Q: The target is a DUF1292 domain-containing protein from Proteinivorax, possibly just one domain of it, and the binder is a nanobody.

Target sequence: MTYNLKDLKEKHRKNKDTISLTLHNNKEVKCDVLSIFTVKNKEYIAVLPKKSETVLLYRYNERNYSPVLTNIEDSREYALVSHRFMKLNQ

Starting nanobody: QVQLQESGGGLVQPGGSLRLSCAASGSISSIYVMGWYRQTPGNQRELVATIDKDGDIIYADSLKGRFTISRENAENTVYLQMNSLKPEDTAIYYCKYMMKSSPNSIKLYWGQGTQVTVSS

Predicted structure:
């Protein structure tokens, strides 16, 4: 069984996507997906929670064909990722 | 914490020019992007132009050549020079800033908008 990550990214790019995420505080939050992108061979996702003006950035992985998001704990990694997000989402 | 104030809108005849300004005030942090969007009733806001912290500029394709974005970093102010205005340019123009925010988040700010009307 083979899944094409390119098709998944293209689906997100073509349509406005809303995704429900379970955050580390166990709260479920509906978010708009702004971008899924790559920095140094790792994937990241930028989301905007509903009724918010604060963009959140996470590492993006797929496990069992479902997205898994984890925090970016390293400050230098976050600086690179936020700069890449800036370039992509003007 | 941060307020954006647009100015420079108004009524102008076709072929005329306007210069919009947007100044940020309050607790200003590192500004990633400054830009202009516009909106007509019943439609989504559409990109007009952006300038980022690296100096890179993006224009909407249909507006390139008539509009010029610039900035004044010392005053946290972005400008939009609009030349050869047409009736289809009539819209509410919004400025938008993207800023780094503590702790390591990104905040999006919108101005309240300024009306531009191009009519005989």
């Amino acid at each position: 069984m083979t899944y094409n990550l390119k098709d998944l990214k293209e689906k997100h790019r073509k349509n406005k996507d809303t995704i429900s995420l379970t955050l580390h505080n166990n709260k479920e939050v509906k978010c708009d997906v702004l971008s899924i992108f790559t920095v140094k061979n790792k994937e990241y996702i930028a989301v905007l929670p509903k009724k918010s003006e604060t963009v959140l950035l996470y590492r993006y992985n797929e496990r069992n064909y479902s997205p898994v998001l984890t925090n970016i704990e390293d400050s230098r990694e976050y600086a690179l990722v936020s700069h890449r997000f800036m370039k992509l989402n003007q | 914490q941060v307020q954006l104030q647009e100015s420079g809108g108004g009524l102008v005849q076709p072929g005329g020019s306007l210069r919009l300004s947007c100044a940020a005030s309050g607790s200003i942090s590192s500004i990633y992007v400054m830009g202009w969007y516009r909106q007509t009733p019943g439609n989504q806001r559409e990109l007009v132009a952006t300038i980022d912290k690296d100096g890179d500029i993006i224009y909407a394709d249909s507006l390139k050549g008539r509009f010029t974005i610039s900035r004044e970093n010392a005053e946290n102010t972005v400008y939009l020079q609009m030349n050869s205005l047409k009736p289809e340019d009539t819209a509410i123009y919004y400025c938008k800033y993207m800023m780094k925010s503590s702790p390591n988040s990104i905040k999006l700010y919108w101005g309240q908008g300024t009306q531009v009307t191009v009519s005989s």

Where is the site?

A: It spans a helical stretch of the target, including Y78, S82, F85, M86 and K87, the tail at N89 and Q90, and loops at E53 to V55 and I72 to D74. Numbering is sequential along each chain, with no antibody scheme. All structures and binding effects here come from computation rather than measurement.

Q: With the starting nanobody as the baseline, what does D54N+I106F do?

A: In CDR2, D54 hydrogen-bonds to target H83 and forms a salt bridge with K87. In CDR3, I106 pairs backbones with target V55 and rests against V55, S82 and F85. The variant is predicted to be strongly deleterious. No reliable pose emerges; lost charge or added bulk could be responsible.

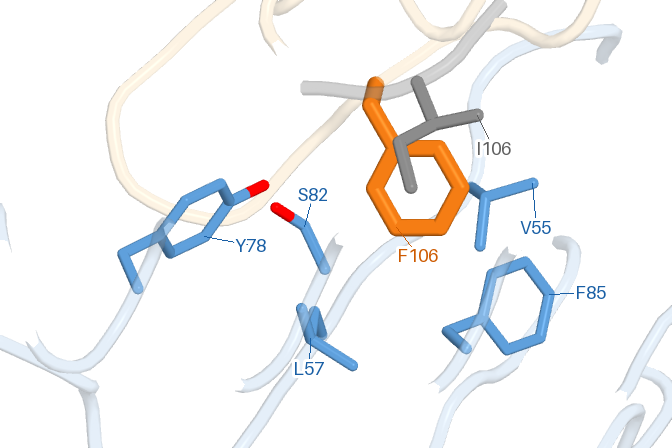
I106F beside target V55, L57, Y78, S82 and F85, with the old side chain gray, the new one orange and target residues blue. The close-ups each come from a single predicted structure, whose polar contacts are dashed; the description keeps to bonds found in a majority of the models.

Q: What about Y32R+L108A?

A: Y32 in CDR1 hydrogen-bonds to target S82 and touches M86, while L108 in CDR3 pairs backbones with target E53 and covers V55. This variant is far inferior by the score. Its placement is uncertain, but both mutations plausibly sacrifice nonpolar contact.

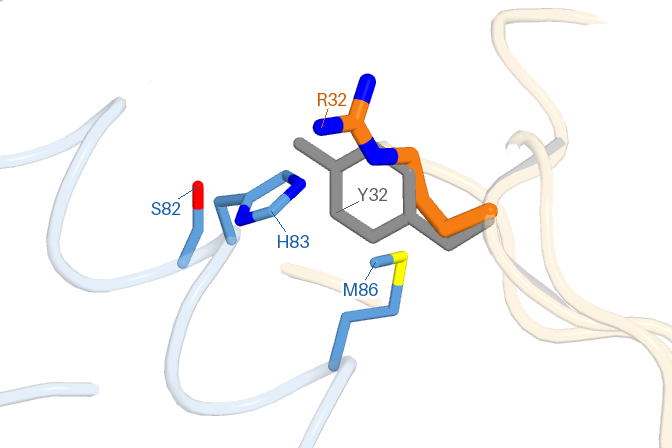
Y32R overlaid on the baseline pose, near target S82, H83 and M86.

Q: And D54N alone?

A: This isolates the aspartate facing target H83 and K87, and the mutation is predicted to be strongly deleterious. The complex cannot be modelled with confidence. Asparagine is similar in size but uncharged, so the negative charge probably matters. D54N could thus explain the earlier pair, leaving I106F unjudged.

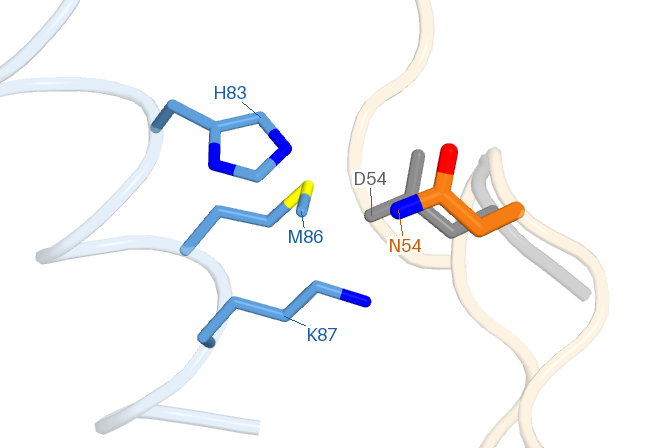
D54N overlaid on the baseline pose, near target H83, M86 and K87.

Q: How does D52N+S105R fare?

A: D52 in CDR2 touches target M86, pairs with the charge of K87 and hydrogen-bonds to Q90. S105 in CDR3 only grazes target T54, V55 and Y78. By the score, the pair is far inferior. Without a dependable structure, the two effects cannot be separated.

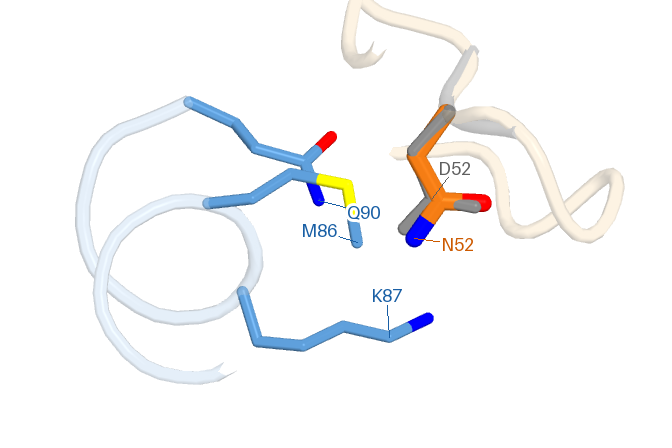
D52N overlaid on the baseline pose, near target M86, K87 and Q90.

Q: What happens with N104S+S105Y?

A: N104 in CDR3 lies against target Y78 and bonds to it through its own backbone, beside the lightly engaged S105. A strongly deleterious effect is predicted. The pose is unresolved, though a large ring at 105 might crowd the loop.

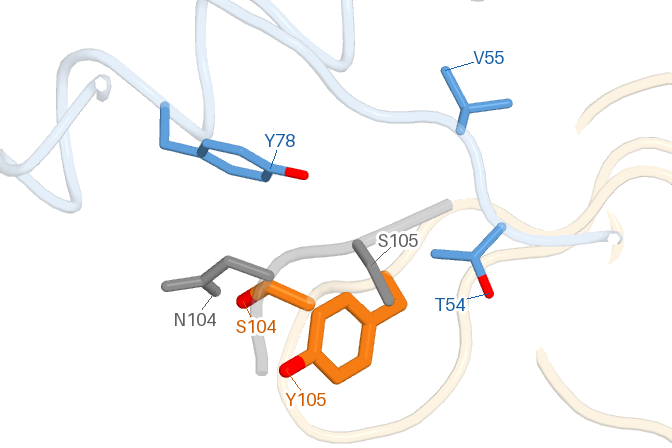
N104S+S105Y with target T54, V55 and Y78.

Q: And D52N+I58S?

A: Both CDR2 residues contact target Q90, and D52 also reaches target M86 and K87. The result is far inferior by the score, with no trustworthy pose. D52N is common to two poor variants, but neither isolates it.

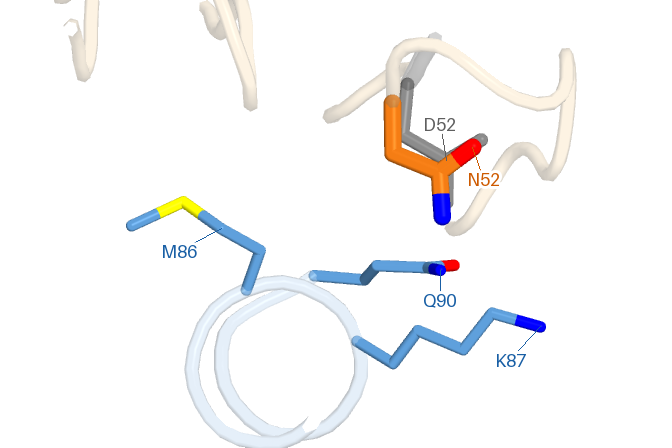
D52N with target M86, K87 and Q90.

Q: What of D52G+L108M?

A: D52 bridges to target K87, and L108 sits by target E53 and V55. These mutations are predicted to be strongly deleterious together. No clear geometry explains why, although glycine removes every side-chain contact and may loosen CDR2.

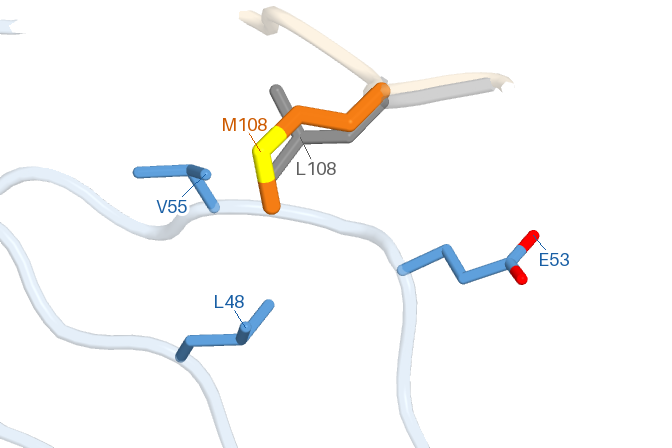
L108M overlaid on the baseline pose, near target L48, E53 and V55.

Q: How about I58V+M98W?

A: I58 touches target Q90, and M98 in CDR3 nestles against target F85 and M86. The variant is far inferior by the score. It finds no convincing placement, perhaps because rigid tryptophan cannot fit where flexible methionine does.

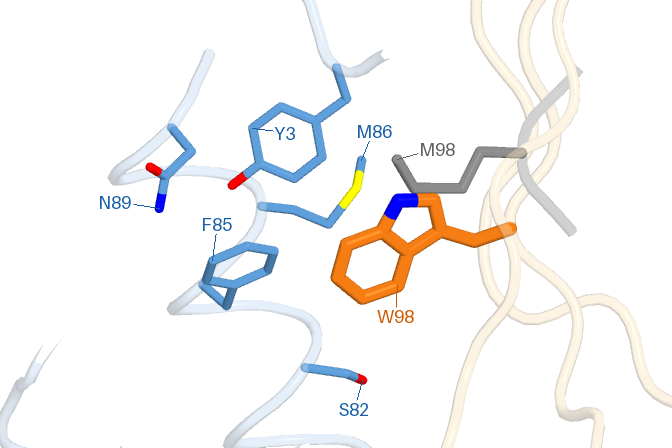
M98W with target Y3, S82, F85, M86 and N89.

Q: What does Y32I+S105K do?

A: Y32 engages target S82 and M86, whereas S105 skims target T54, V55 and Y78. The prediction is strongly deleterious, and the pose is uncertain. Isoleucine cannot make tyrosine's side-chain hydrogen bond, but every variant enlarging position 105 also fares badly, so either mutation may contribute.

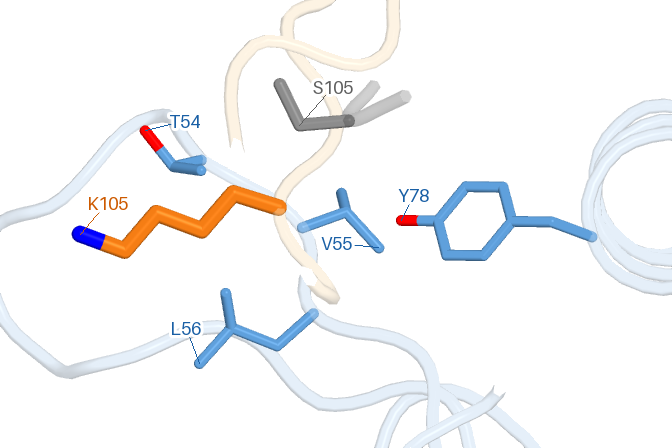
S105K with target T54, V55, L56 and Y78.

Q: And D56M+I106V?

A: D56 in CDR2 forms another salt bridge to target K87, and I106 lies among target V55, S82 and F85. This pair is far inferior by the score, so the starting design remains the baseline. No reliable contacts are available, but the shorter valine might underfill that patch.

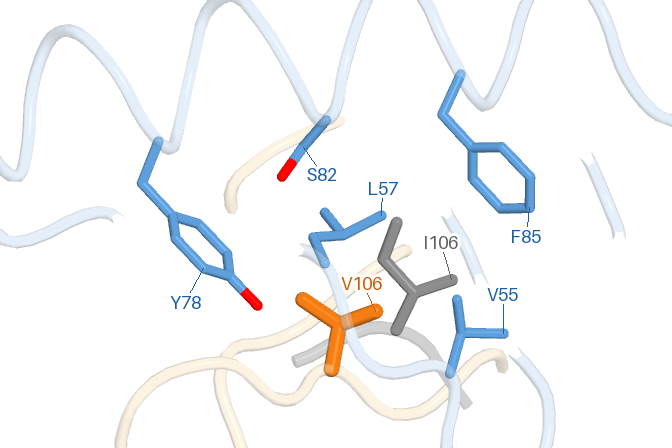
I106V with target V55, L57, Y78, S82 and F85.

Q: What about S101P?

A: S101 in CDR3 has no lasting contact with the target. The mutation is predicted to be beneficial and enters the baseline. Proline makes no steady contact either, but framework Y37 now hydrogen-bonds to the backbone of target N89, and binder K100 bonds to target S82 and leans on M86. Proline restricts the backbone, so it may hold CDR3 in a suitable shape.

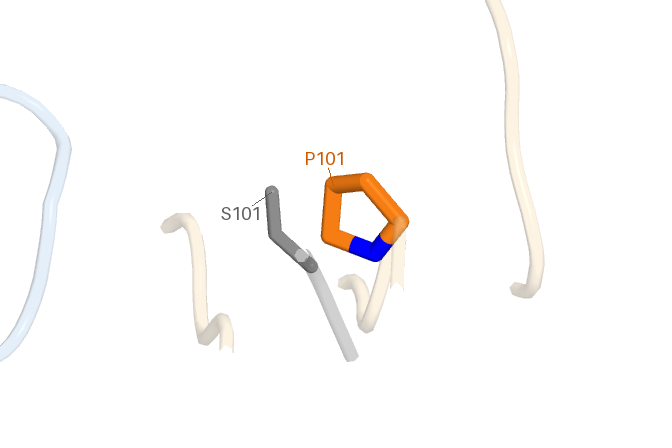
S101P, with no target residue near enough to draw.

Q: How does D56N+K100G compare?

A: D56 pairs with target K87, and K100 in CDR3 meets target S82 and M86. The variant is far inferior by the score. Its pose is unsettled; glycine would lose the lysine's contacts and could make the loop floppier, while D56N also removes a charge.

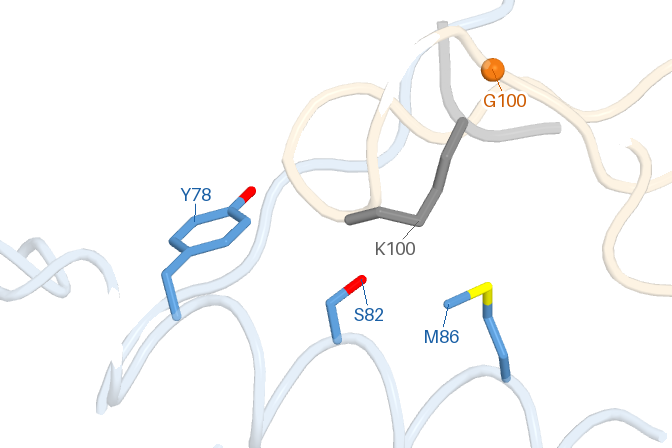
K100G with target Y78, S82 and M86.

Q: And I58V+N104R?

A: In this baseline, I58 only brushes target K87 and N89, and the N104 backbone bonds to target Y78. The variant is superior by the score and becomes the baseline. R104 keeps that bond, lies against target Y78 and adds hydrogen bonds to the backbone of target I72 and E73. V58 hardly reaches target N89. Binder V33 loses its contact with target M86, and Y37 and K100 lose their hydrogen bonds. Arginine's long reach toward backbone carbonyls is a plausible explanation, though neither mutation is isolated.

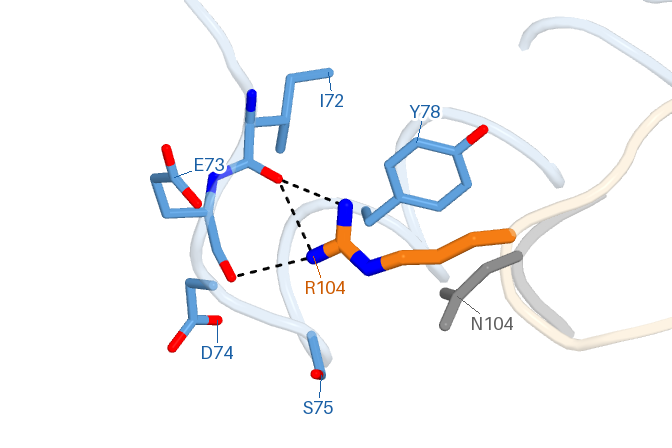
N104R with target I72, E73, D74, S75 and Y78.

Q: What does D56T do?

A: It replaces an aspartate salt-bridged to target K87. The effect is predicted to be neutral, and the baseline keeps D56. Threonine scarcely contacts that lysine, suggesting this bridge is dispensable here, perhaps because binder D52 and D54 remain nearby.

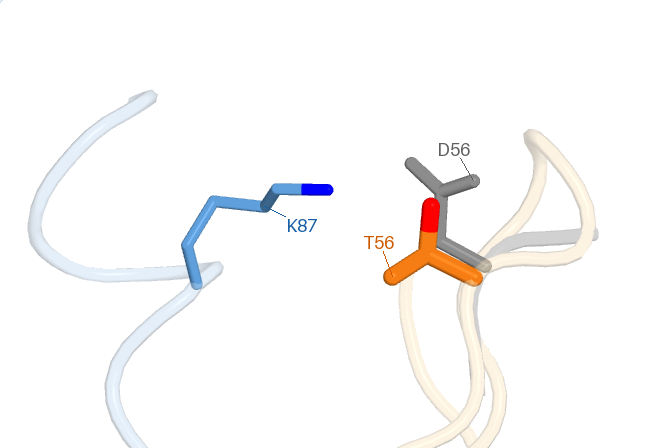
D56T with target K87.

Q: What about D56Y+R104K?

A: D56 faces target K87, while R104 engages target I72, E73 and Y78. The combination is predicted to be strongly deleterious. Y56 merely grazes target Q90. K104 keeps its contacts with target Y78 and touches S75, but loses the bonds to I72 and E73. Binder V33 gains contact with target Q90, and I106 loses contact with target M86. Since D56T is tolerated, lysine's more limited hydrogen bonding is a suspect, but so is tyrosine's bulk.

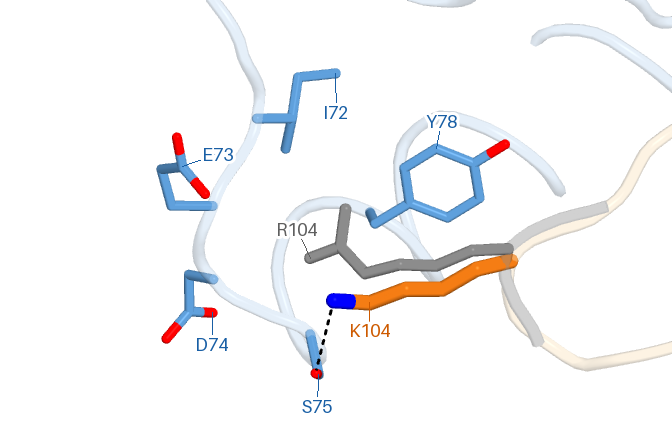
R104K with target I72, E73, D74, S75 and Y78.

Q: And Y32N+P101A?

A: Y32 now hydrogen-bonds to target H83 and covers M86; P101 has no steady partner. The pair is about level by the score and is not carried forward. N32 makes only faint contact with target M86, and A101 stays unengaged. K100 regains its bond to target S82, while R104 loses target E73 and I106 loses target L57. Gains and losses may cancel.

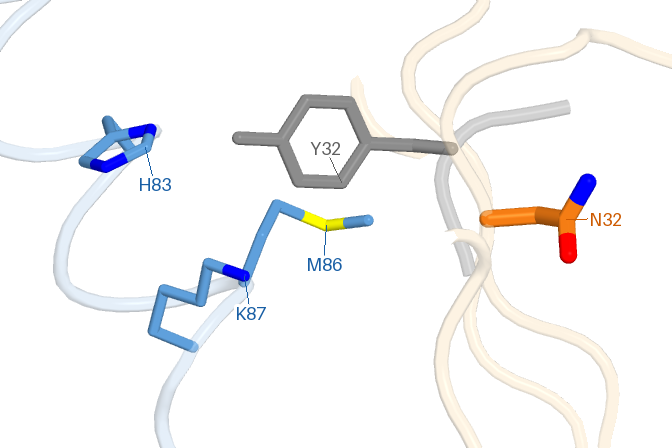
Y32N with target H83, M86 and K87.

Q: How does Y32M+D52Q fare?

A: Y32 contacts target H83 and M86, and D52 forms a salt bridge with target K87. Predicted to be beneficial, the pair joins the baseline. M32 rests on target M86, while Q52 hydrogen-bonds to that residue's backbone and lies along target K87. Binder V33 regains target M86, and Y37 and T50 engage target N89, although R104 loses target E73 and I106 loses target M86. Glutamine's extra length may allow a backbone bond to replace the salt bridge, and methionine suits a nonpolar neighbour, but the credit cannot be divided.

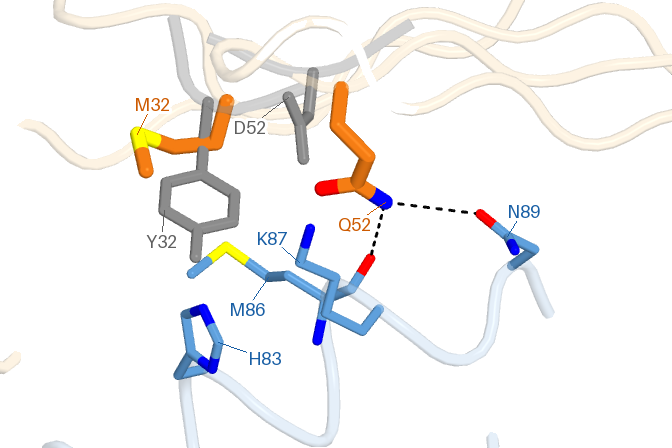
Y32M+D52Q with target H83, M86, K87 and N89.

Q: What happens with R104I+K107S?

A: R104 bonds to the backbone of target I72 and contacts Y78. K107 in CDR3 lies against target E53 and T54, hydrogen-bonding to the latter. The variant is inferior by the score, so the baseline stands. I104 retains target Y78 but loses I72, and S107 just brushes target E53. Lost polar contacts at either position could explain the decline.

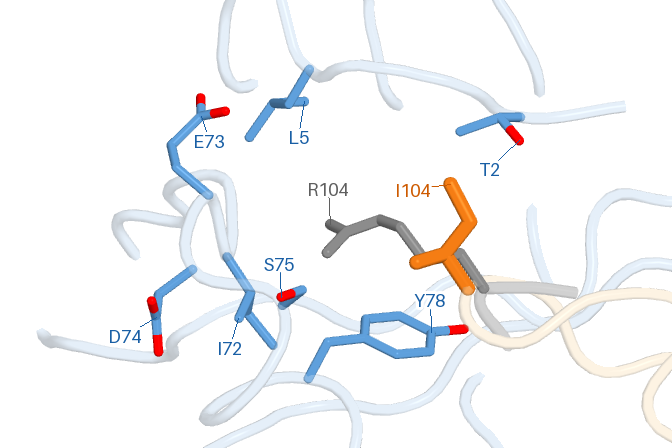
R104I with nearby target residues, including I72, E73, S75 and Y78.

Q: Which design is best overall?

A: The one carrying Y32M+D52Q+I58V+S101P+N104R. It is far superior to the start by the score, and its interface is confidently predicted.

Final nanobody: QVQLQESGGGLVQPGGSLRLSCAASGSISSIMVMGWYRQTPGNQRELVATIQKDGDIVYADSLKGRFTISRENAENTVYLQMNSLKPEDTAIYYCKYMMKPSPRSIKLYWGQGTQVTVSS

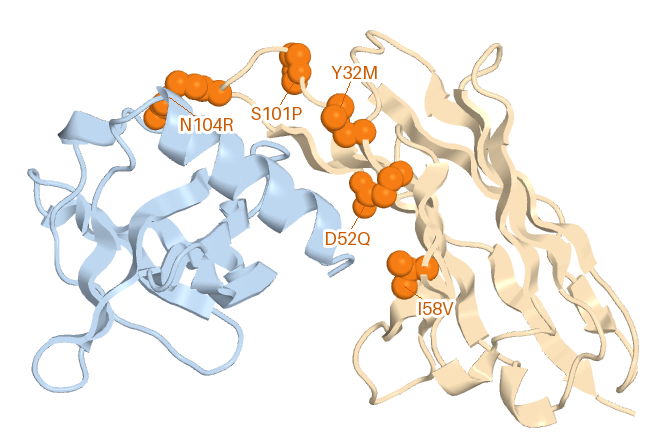
The final complex, with the target pale blue, the binder pale orange and side chains that differ from the start as orange spheres.

Q: What does this target want from a binder?

A: The predictions favor a negative charge at binder position 54, facing target K87. The neighbouring acids are more negotiable: 56 tolerates threonine, and glutamine at 52 is favored alongside M32. Binder M32, V33, M98 and the aliphatic part of K100 supply nonpolar surface around target M86.

In CDR3, the favored design has proline at 101, arginine at 104 reaching the target backbone, and lysine at 107 against target E53 and T54. Aliphatic I106 and L108 cover target V55 while their backbones pair with that loop.

The predictions argue most directly against D54N. They also disfavor variants with aromatic bulk at 56, 98 or 106, large residues at 105, glycine at 52 or 100, or replacements for R104 or L108, though that evidence comes only from paired mutations.